# Nanobody substitutions against a Thalassotalea ABM domain protein

This site asks a binder to cover greasy methionine, phenylalanine and proline side chains while satisfying the polar groups among them, across helices, strands and loops. The target is an ABM domain-containing protein from Thalassotalea, possibly a single domain of it, and the binder is a 117-residue nanobody. All structures and binding effects here are computed, not measured, and may be mistaken.

Target sequence: MIHRVNQFYAADNQAQSLKEFFQELVDYINNSEGCMGCQLLQDEQDDSHFVILEQWQTKEAHQASLNQYPADKMQAAMPLFGKPPEGDYYTLIKE

Starting nanobody: EVQLVESGGGLVQPGGSLRLSCVGSGRMDNVLFMGWYRQAPGQEPEFLARIDTKGITTYADSVKGRFTISRDLAKSTVYLQMDYLKPEDTAVYYCNAMIQSTLNYAWGQGTQVTVSS

Modelled complex:
């Protein structure tokens, strides 16, 4: 099992639109092969800041799922981001 | 992995032109778009332009009409043509690419552009 942690920021006045896009993306991820869970978080102090926490069987399952998401939908969402997204893989050390 | 290398920066007089190049290598089939940012000392990185896999371009208002992004798919290269340069365009210019499989950007190392008389 590997954890994925991604951080995103919405463009000015796009927090609600980005949230709606992420709700659809999280539903897609939760139904992907090799996904063990996916949670969408919104910063309580900054409505434009989102975190997606994902649990995958493998890095390859994560990357295959994201690559299969419709590229047109992903490209259409890009104007909603205000800052470059950041993310990495983590191993679970303790629960 | 996607790797990006910028070139074409330098010193130019106000009103002059420069053309930046960004050569991509590696898993370029994962790239949703390529683009350009710039960063002056003590400032946040500023989006300039991007071009997606369909050739659709987007520009920041601050550079619209002066900067043109283009690509050469055979060379895996994007270009930024910068015309009518001003002293406020002085910055390090970064190429980037949006990677679909990770939702991360890949970044080049940057190329310095200095506009002064």
């Amino acid at each position: 099992m590997i954890h994925r942690v991604n951080q995103f920021y919405a463009a000015d006045n796009q927090a609600q639109s980005l949230k709606e896009f992420f709700q659809e993306l999280v539903d897609y991820i939760n139904n992907s092969e090799g996904c063990m869970g996916c949670q969408l978080l919104q910063d309580e102090q900054d409505d434009s800041h989102f975190v997606i926490l994902e649990q995958w069987q493998t890095k390859e399952a994560h990357q295959a799922s994201l690559n299969q998401y419709p590229a047109d939908k992903m490209q259409a969402a890009m104007p909603l981001f205000g800052k470059p997204p950041e993310g990495d893989y983590y191993t679970l050390i303790k629960e | 992995e996607v790797q990006l290398v910028e070139s074409g920066g330098g010193l130019v007089q106000p009103g002059g032109s420069l053309r930046l190049s960004c050569v991509g290598s590696g898993r370029m089939d994962n790239v949703l778009f390529m683009g350009w940012y710039r960063q002056a000392p003590g400032q946040e990185p500023e989006f300039l332009a991007r071009i997606d896999t369909k050739g659709i371009t987007t520009y920041a208002d601050s550079v619209k009409g002066r900067f043109t992004i283009s690509r050469d798919l055979a060379k895996s290269t994007v270009y930024l043509q910068m015309d009518y340069l001003k002293p406020e365009d002085t910055a390090v210019y970064y190429c980037n690419a949006m990677i679909q499989s990770t939702l991360n950007y890949a970044w080049g190392q940057g190329t310095q552009v200095t506009v002064s008389s």

Numbering runs sequentially along each chain, not by an antibody scheme. Substitutions are always in the nanobody. Each variant is built on and compared with the running best, and is carried forward only if it ranks better.

## 1. M98L+N104S

This variant ranks about level with the starting design. In CDR3, Leu98 keeps methionine's contact with target Met78 but loses Pro85. The shorter Ser104 gives up asparagine's hydrogen bonds to target Arg4 and Gly87 and rests against Glu86. A new backbone hydrogen bond from binder Leu103 to target Asn6 may compensate.

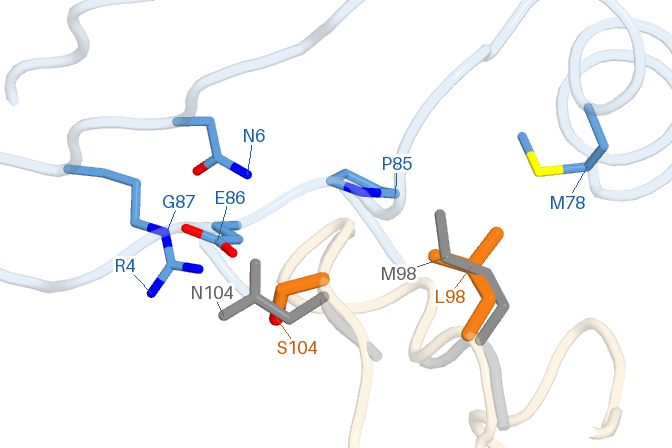
M98L+N104S near target Arg4, Met78, Pro85 and Glu86, with old side chains gray, new ones orange and target residues blue. Dashes in these pictures mark polar contacts in a single prediction; a bond that most other predictions lack is treated as absent in the text.

## 2. N30R+T102I+Y105R

The result is a far poorer predicted binder, with no reliable placement on the target. Previously, CDR1 Asn30 hydrogen-bonds to target Asn67, the Thr102 backbone to Arg4, and Tyr105 lies on Pro84 and Pro85. Charged arginine may suit those nonpolar rings poorly, though no substitution is isolated.

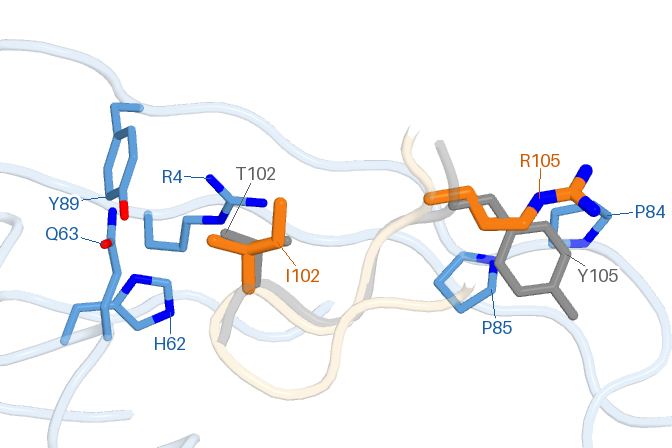
T102I and Y105R with target Arg4, His62, Pro84 and Pro85.

## 3. L103Q+N104A

This pair ranks far worse, and its binding mode is uncertain. Glutamine puts a polar amide where leucine fits against target Phe8, Leu66 and Met74, while alanine cannot make the side-chain hydrogen bonds of Asn104. Either change could unsettle CDR3.

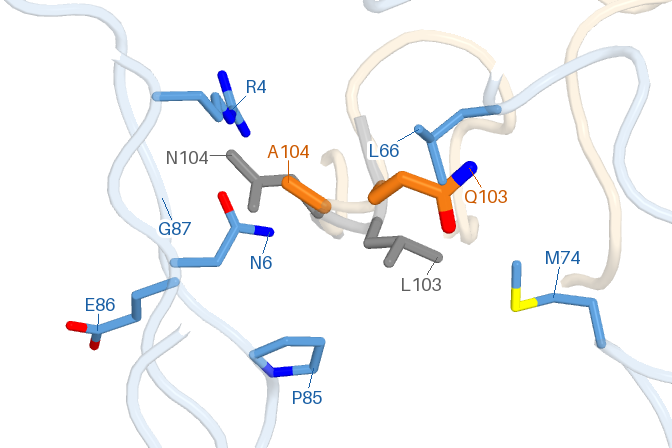
L103Q+N104A laid onto the earlier design's pose, near target Arg4, Leu66, Met74 and Gly87.

## 4. L32F+T102I+L103F

A weaker binder is expected here, and the model finds no dependable pose. CDR1 Leu32 originally touches target Met74 and Gln75, and Leu103 also meets Met74. Phenylalanine keeps both positions hydrophobic, so ring bulk may be the problem, although T102I confounds that reading.

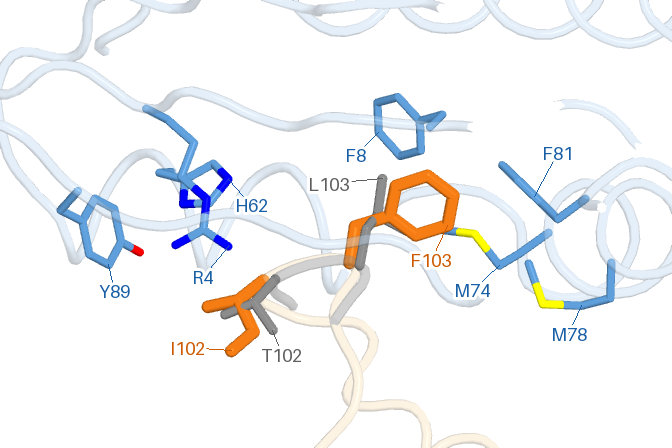
L103F and T102I with target Arg4, Phe8, His62 and Met74.

## 5. S101F+L103E

The variant ranks far worse and cannot be placed with confidence. A large ring replaces the small Ser101 beside target Gln63, and a carboxylate replaces Leu103 at the hydrophobic patch around target Phe8. Burying that charge would probably be costly.

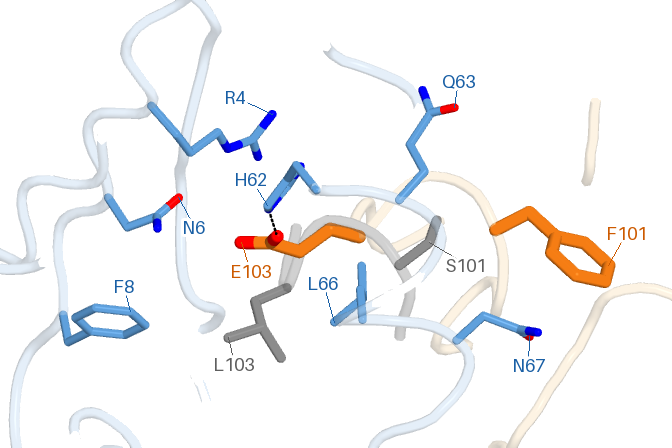
S101F+L103E with target Phe8, Gln63, Leu66 and Asn67.

## 6. I99L+Y105R

These substitutions give a much poorer predicted binder with an unresolved pose. Ile99 has no persistent target contact and its replacement is conservative. Suspicion therefore falls again on exchanging the Tyr105 ring, which covers target Pro84 and Pro85, for arginine.

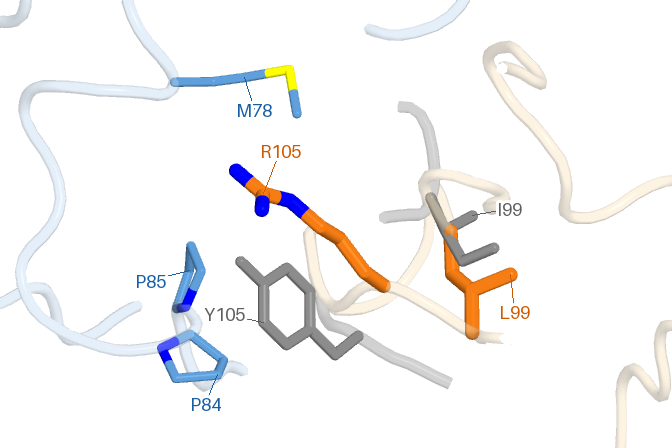
I99L+Y105R near target Met78, Pro84 and Pro85.

## 7. F33G+S101G

This variant is expected to be a stronger binder and becomes the running best. Removing the CDR1 Phe33 ring nearly abolishes its contact with target Met78, but binder Arg50 now meets that methionine and Met98 reaches target Phe81. Gly101 trades serine's contact with target Gln63 for a backbone hydrogen bond to Asn67. The added room and flexibility may let the loops settle closer.

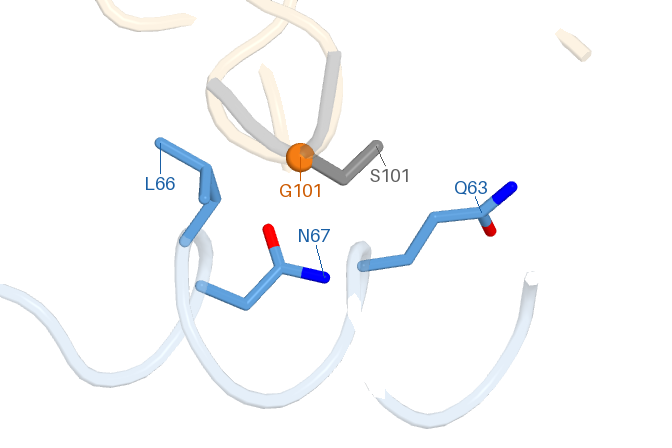
S101G beside target Gln63, Leu66 and Asn67.

## 8. T58W+M98S

The pair ranks far worse, leaving no trustworthy pose. Serine is too short and polar to replace Met98 against target Met78, Phe81 and Pro85, a plausible cause. CDR2 Thr58 has no lasting target contact, so the part played by tryptophan is unclear.

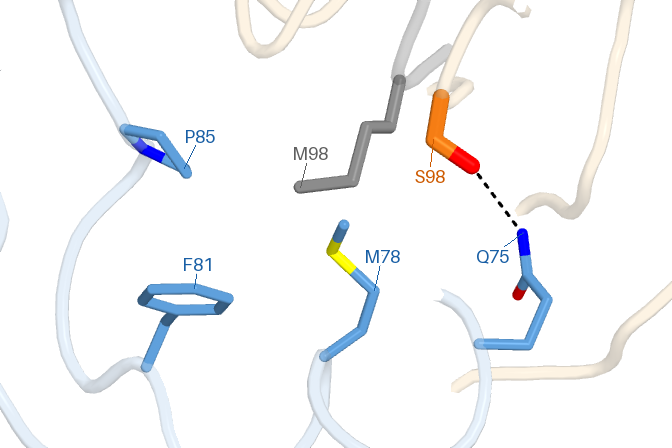
M98S with target Met78, Phe81 and Pro85.

## 9. L32W+L103Q

A much weaker binder is predicted, again without a settled orientation. Both leucines that meet target Met74 are replaced, one by a bulky indole and the other by a polar amide. Crowding, lost hydrophobic contact or both could be responsible.

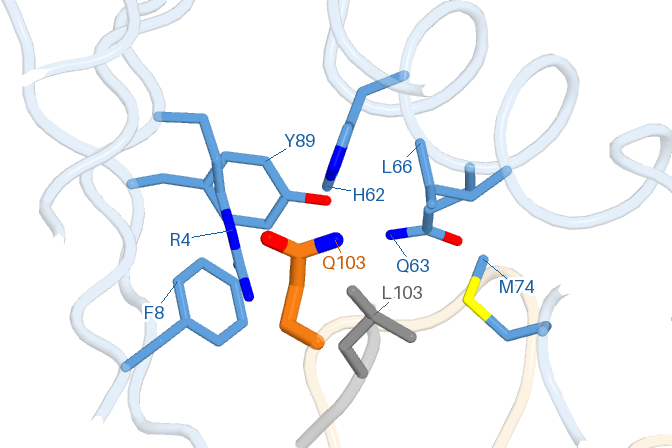
L103Q laid onto the earlier design's pose, near target Phe8, Leu66 and Met74.

## 10. M98F+Y105T

This variant ranks better and takes over as the running best. Phe98 keeps target Met78 and Pro85 and exchanges Phe81 for Met74. Thr105 retains tyrosine's contact with target Pro84 and hydrogen-bonds to the Pro85 backbone through both main chain and hydroxyl. The backbones of binder Thr102 and Leu103 also bond to target Asn6, suggesting a better-seated CDR3, although Gln100 lets go of target Asn67.

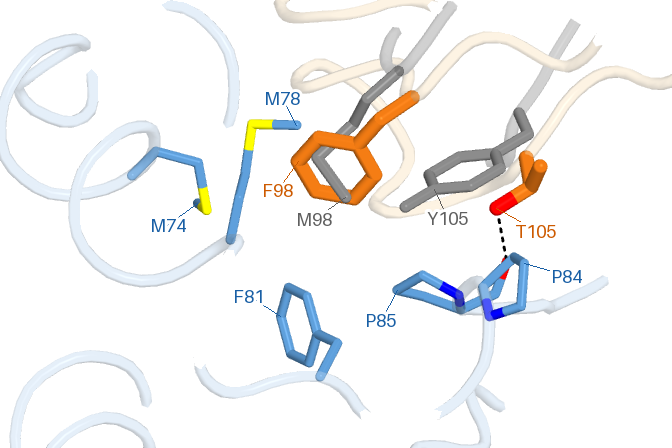
M98F+Y105T with target Met74, Met78, Pro84 and Pro85.

## 11. D52T+L103P+N104L

The outcome is a far poorer predicted binder. Proline has no backbone NH to donate, and position 103 loses both its hydrogen bond to target Asn6 and its packing on Phe8, Leu66 and Met74. Leu104 touches target Pro85 instead of bonding to Gly87, and the backbone bonds of binder Gly101 and Thr102 vanish. CDR2 Thr52 adds target Met78 to its Gln75 contact, apparently too little to compensate.

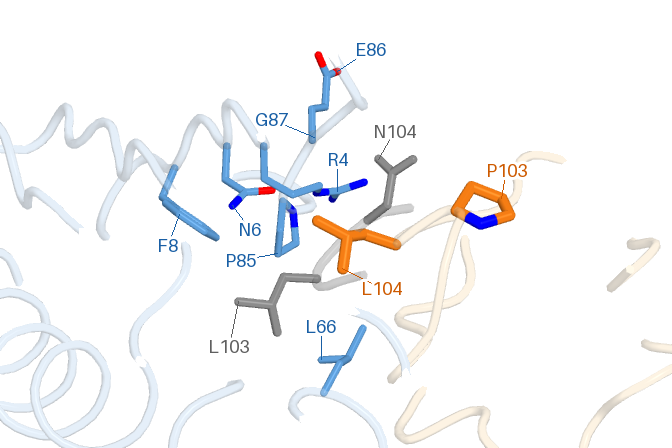
L103P and N104L with target Asn6, Phe8, Leu66, Pro85 and Gly87.

## 12. T102I+T105R

This combination ranks far worse, with no credible pose. Thr102 bonds to target Arg4 and Asn6 through its backbone, which isoleucine could still do. Arginine, however, removes the Thr105 hydroxyl that bonds to target Pro85, making it the likelier cause.

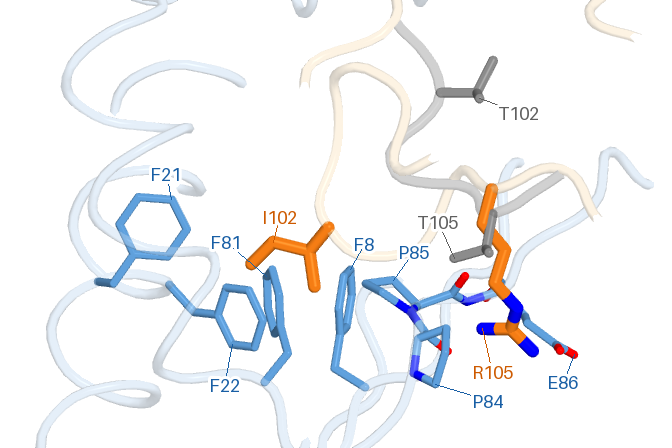
T102I+T105R laid onto the earlier design's pose, near target Phe81, Pro84, Pro85 and Glu86.

## 13. R50N+Q100R+G101I

Predicted binding is essentially unchanged, so the running best stays. Arg100 hydrogen-bonds to target Asn67, replacing glutamine's bonds to the Leu66 and Tyr69 backbones. Ile101 swaps glycine's backbone bond for packing on target Gln63 and Asn67. CDR2 position 50 only grazes the target either way. Gains and losses seem to cancel.

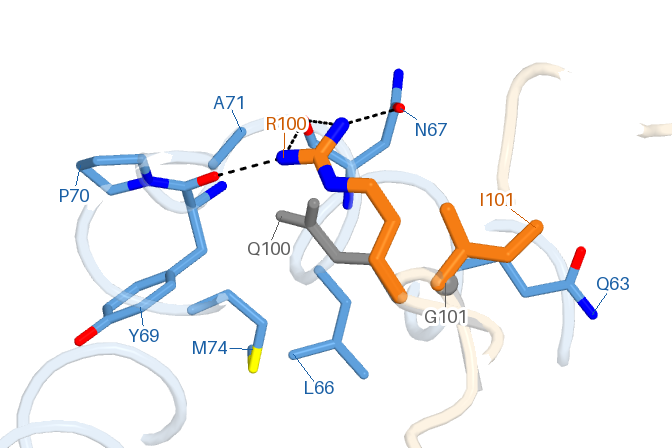
Q100R and G101I with target Gln63, Leu66, Asn67 and Tyr69.

## 14. T102W+T105Y

This variant is expected to be a far weaker binder, and its placement is unreliable. Large aromatics replace threonines lying against target Gln63 and Pro84. Tyr105 is accommodated in the starting design, so tryptophan crowding position 102 is plausible, compounded by loss of the Thr105 hydroxyl.

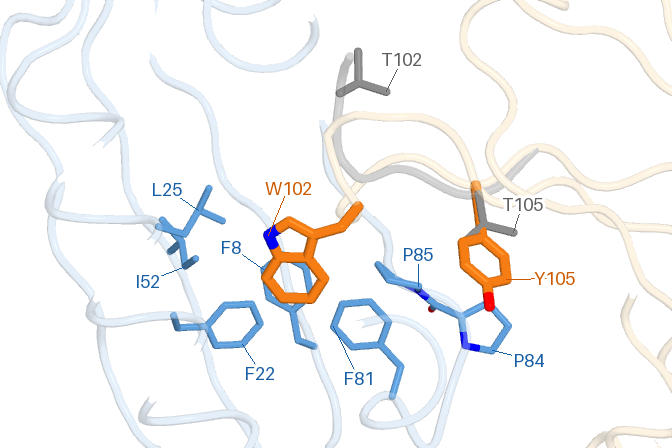
T102W+T105Y laid onto the earlier design's pose, near target Phe8, Phe81, Pro84 and Pro85.

## 15. F98S+G101F

The pair ranks worse. Ser98 only brushes target Met78, where phenylalanine covers Met74, Met78 and Pro85. Phe101 lies against target Gln63 and Asn67 but forfeits glycine's backbone hydrogen bond. As in variant 8, serine probably leaves the hydrophobic surface underfilled.

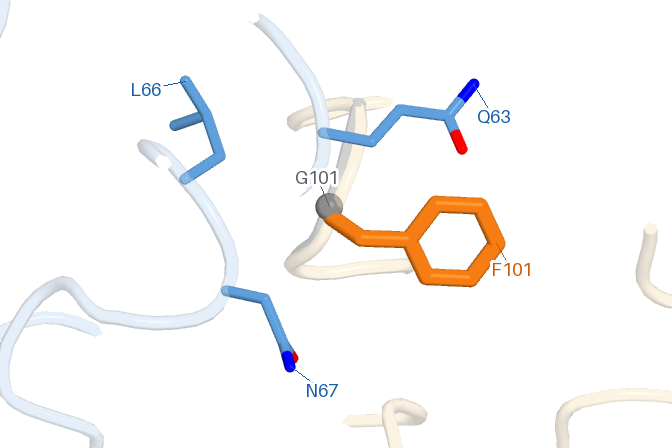
G101F beside target Gln63, Leu66 and Asn67.

## 16. F98L+T102I+N104S

This variant is a better predicted binder and becomes the running best. Leu98 exchanges target Met74 for Phe81 while keeping Met78 and Pro85. Ile102 preserves the backbone bonds to target Arg4 and Asn6 and extends its packing to His62. Ser104 bonds to target Arg4 instead of Gly87, and framework Trp107 gains a hydrogen bond to target Glu86.

Credit belongs to the combination. Leu98 with Ser104 makes no clear difference in variant 1, and Ile102 appears in poorer variants, so context seems to matter.

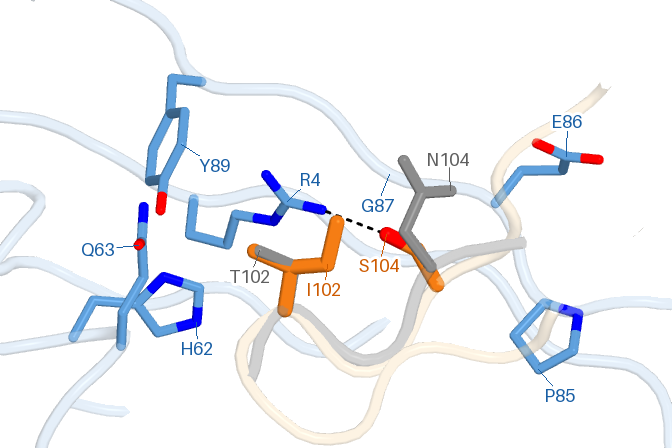
T102I and N104S with target Arg4, His62, Gln63 and Glu86.

## 17. L98F+I102T+T105Y

Restoring these earlier residues yields a poorer predicted binder. Phe98 gains target Met74 but loses Pro85, and Thr102 no longer reaches His62. Tyr105 covers target Pro84 and Pro85 without threonine's hydrogen bonds. Binder Ser104 and Trp107 also lose theirs, suggesting a looser fit along this end of the loop.

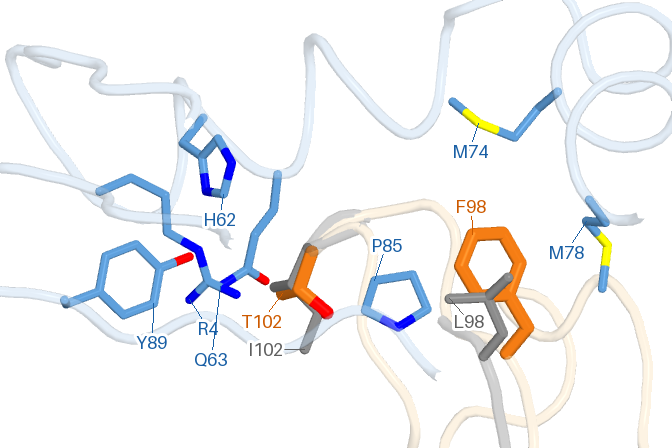
I102T and L98F with target His62, Met74, Met78 and Pro85.

## 18. G33D+G101L

Replacing these glycines ranks worse. Asp33 makes firmer contact with target Met78 but sets a charge against a nonpolar side chain. Leu101 touches target Gln63 and Asn67 at the expense of the backbone hydrogen bond. Since Ile101 is tolerated in variant 13, bulk there is an incomplete explanation.

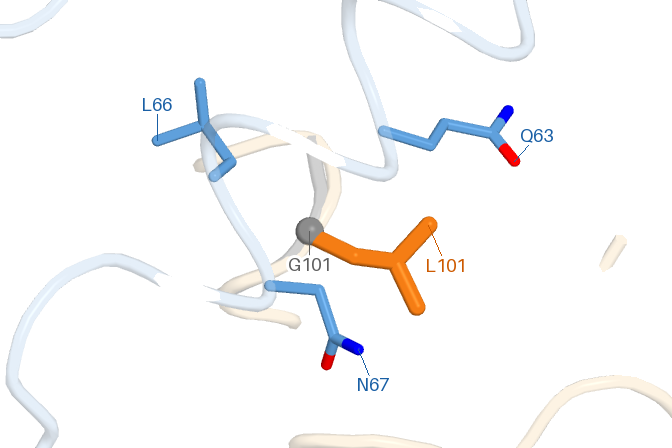
G101L beside target Gln63, Leu66 and Asn67.

## 19. G33V+S104D

This variant ranks far worse. Asp104 turns serine's hydrogen bond with target Arg4 into a salt bridge and also bonds to the Gly87 backbone, though it sits beside the like-charged Glu86. Val33 makes no stable target contact. Binder Leu32 loses target Met78, Gln100 loses Met74, and Ile102 loses its bond to Asn6. Valine may shift the loops, but the contacts do not clearly explain so large a drop.

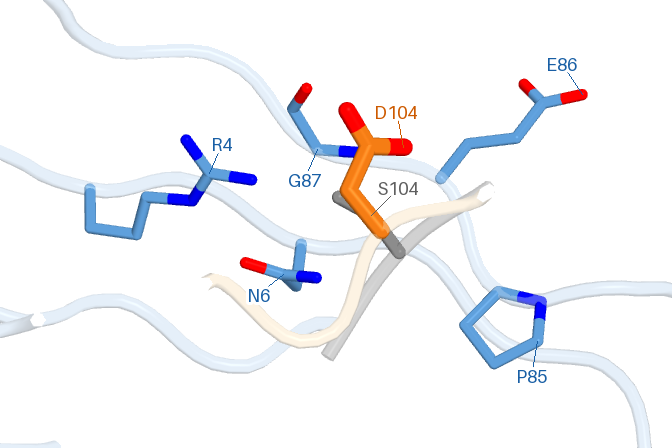
S104D with target Arg4, Glu86 and Gly87.

## What this target wants from a binder

Variant 16 is the overall best. It carries F33G+M98L+S101G+T102I+N104S+Y105T, ranks far better than the start and has a confidently modelled interface.

Final nanobody: EVQLVESGGGLVQPGGSLRLSCVGSGRMDNVLGMGWYRQAPGQEPEFLARIDTKGITTYADSVKGRFTISRDLAKSTVYLQMDYLKPEDTAVYYCNALIQGILSTAWGQGTQVTVSS

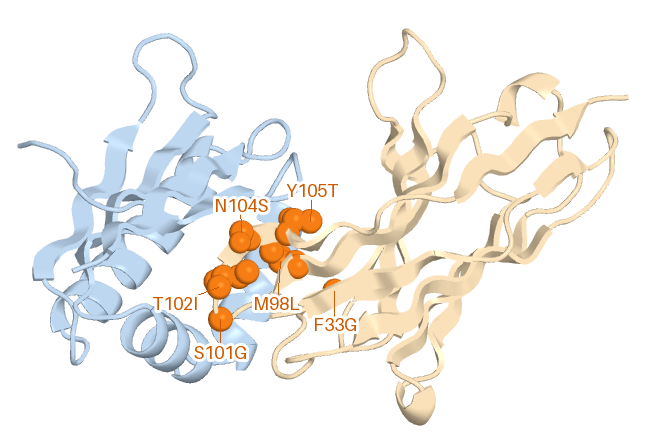
The final complex, with the target pale blue, the binder pale orange and side chains that differ from the start as orange spheres.

The predictions favor an interface carried mainly by CDR3. Position 98 wants a sizeable hydrophobic side chain over target Met78, Phe81 and Pro85, and Leu103 is best kept against target Phe8 and Met74. Every variant replacing Leu103 ranks lower, though always alongside other substitutions.

Backbone hydrogen bonds run from Gly101 to target Asn67, from Ile102 to Arg4 and Asn6, and from Leu103 to Asn6. Small polar side chains suit positions 104 and 105, with serine bonding to target Arg4 and threonine to the Pro85 backbone. Binder Asn30, Leu32, Thr53 and Gln100 hold the target surface from Leu66 to Met78, while framework Tyr37 and Trp107 cover target Pro84.

The predictions also favor glycine at 33 and argue against serine at 98, tryptophan at 102, polar residues or proline at 103, and arginine at 105. These preferences are all inferred from combined substitutions, and a new contact, even a salt bridge, does not ensure stronger predicted binding.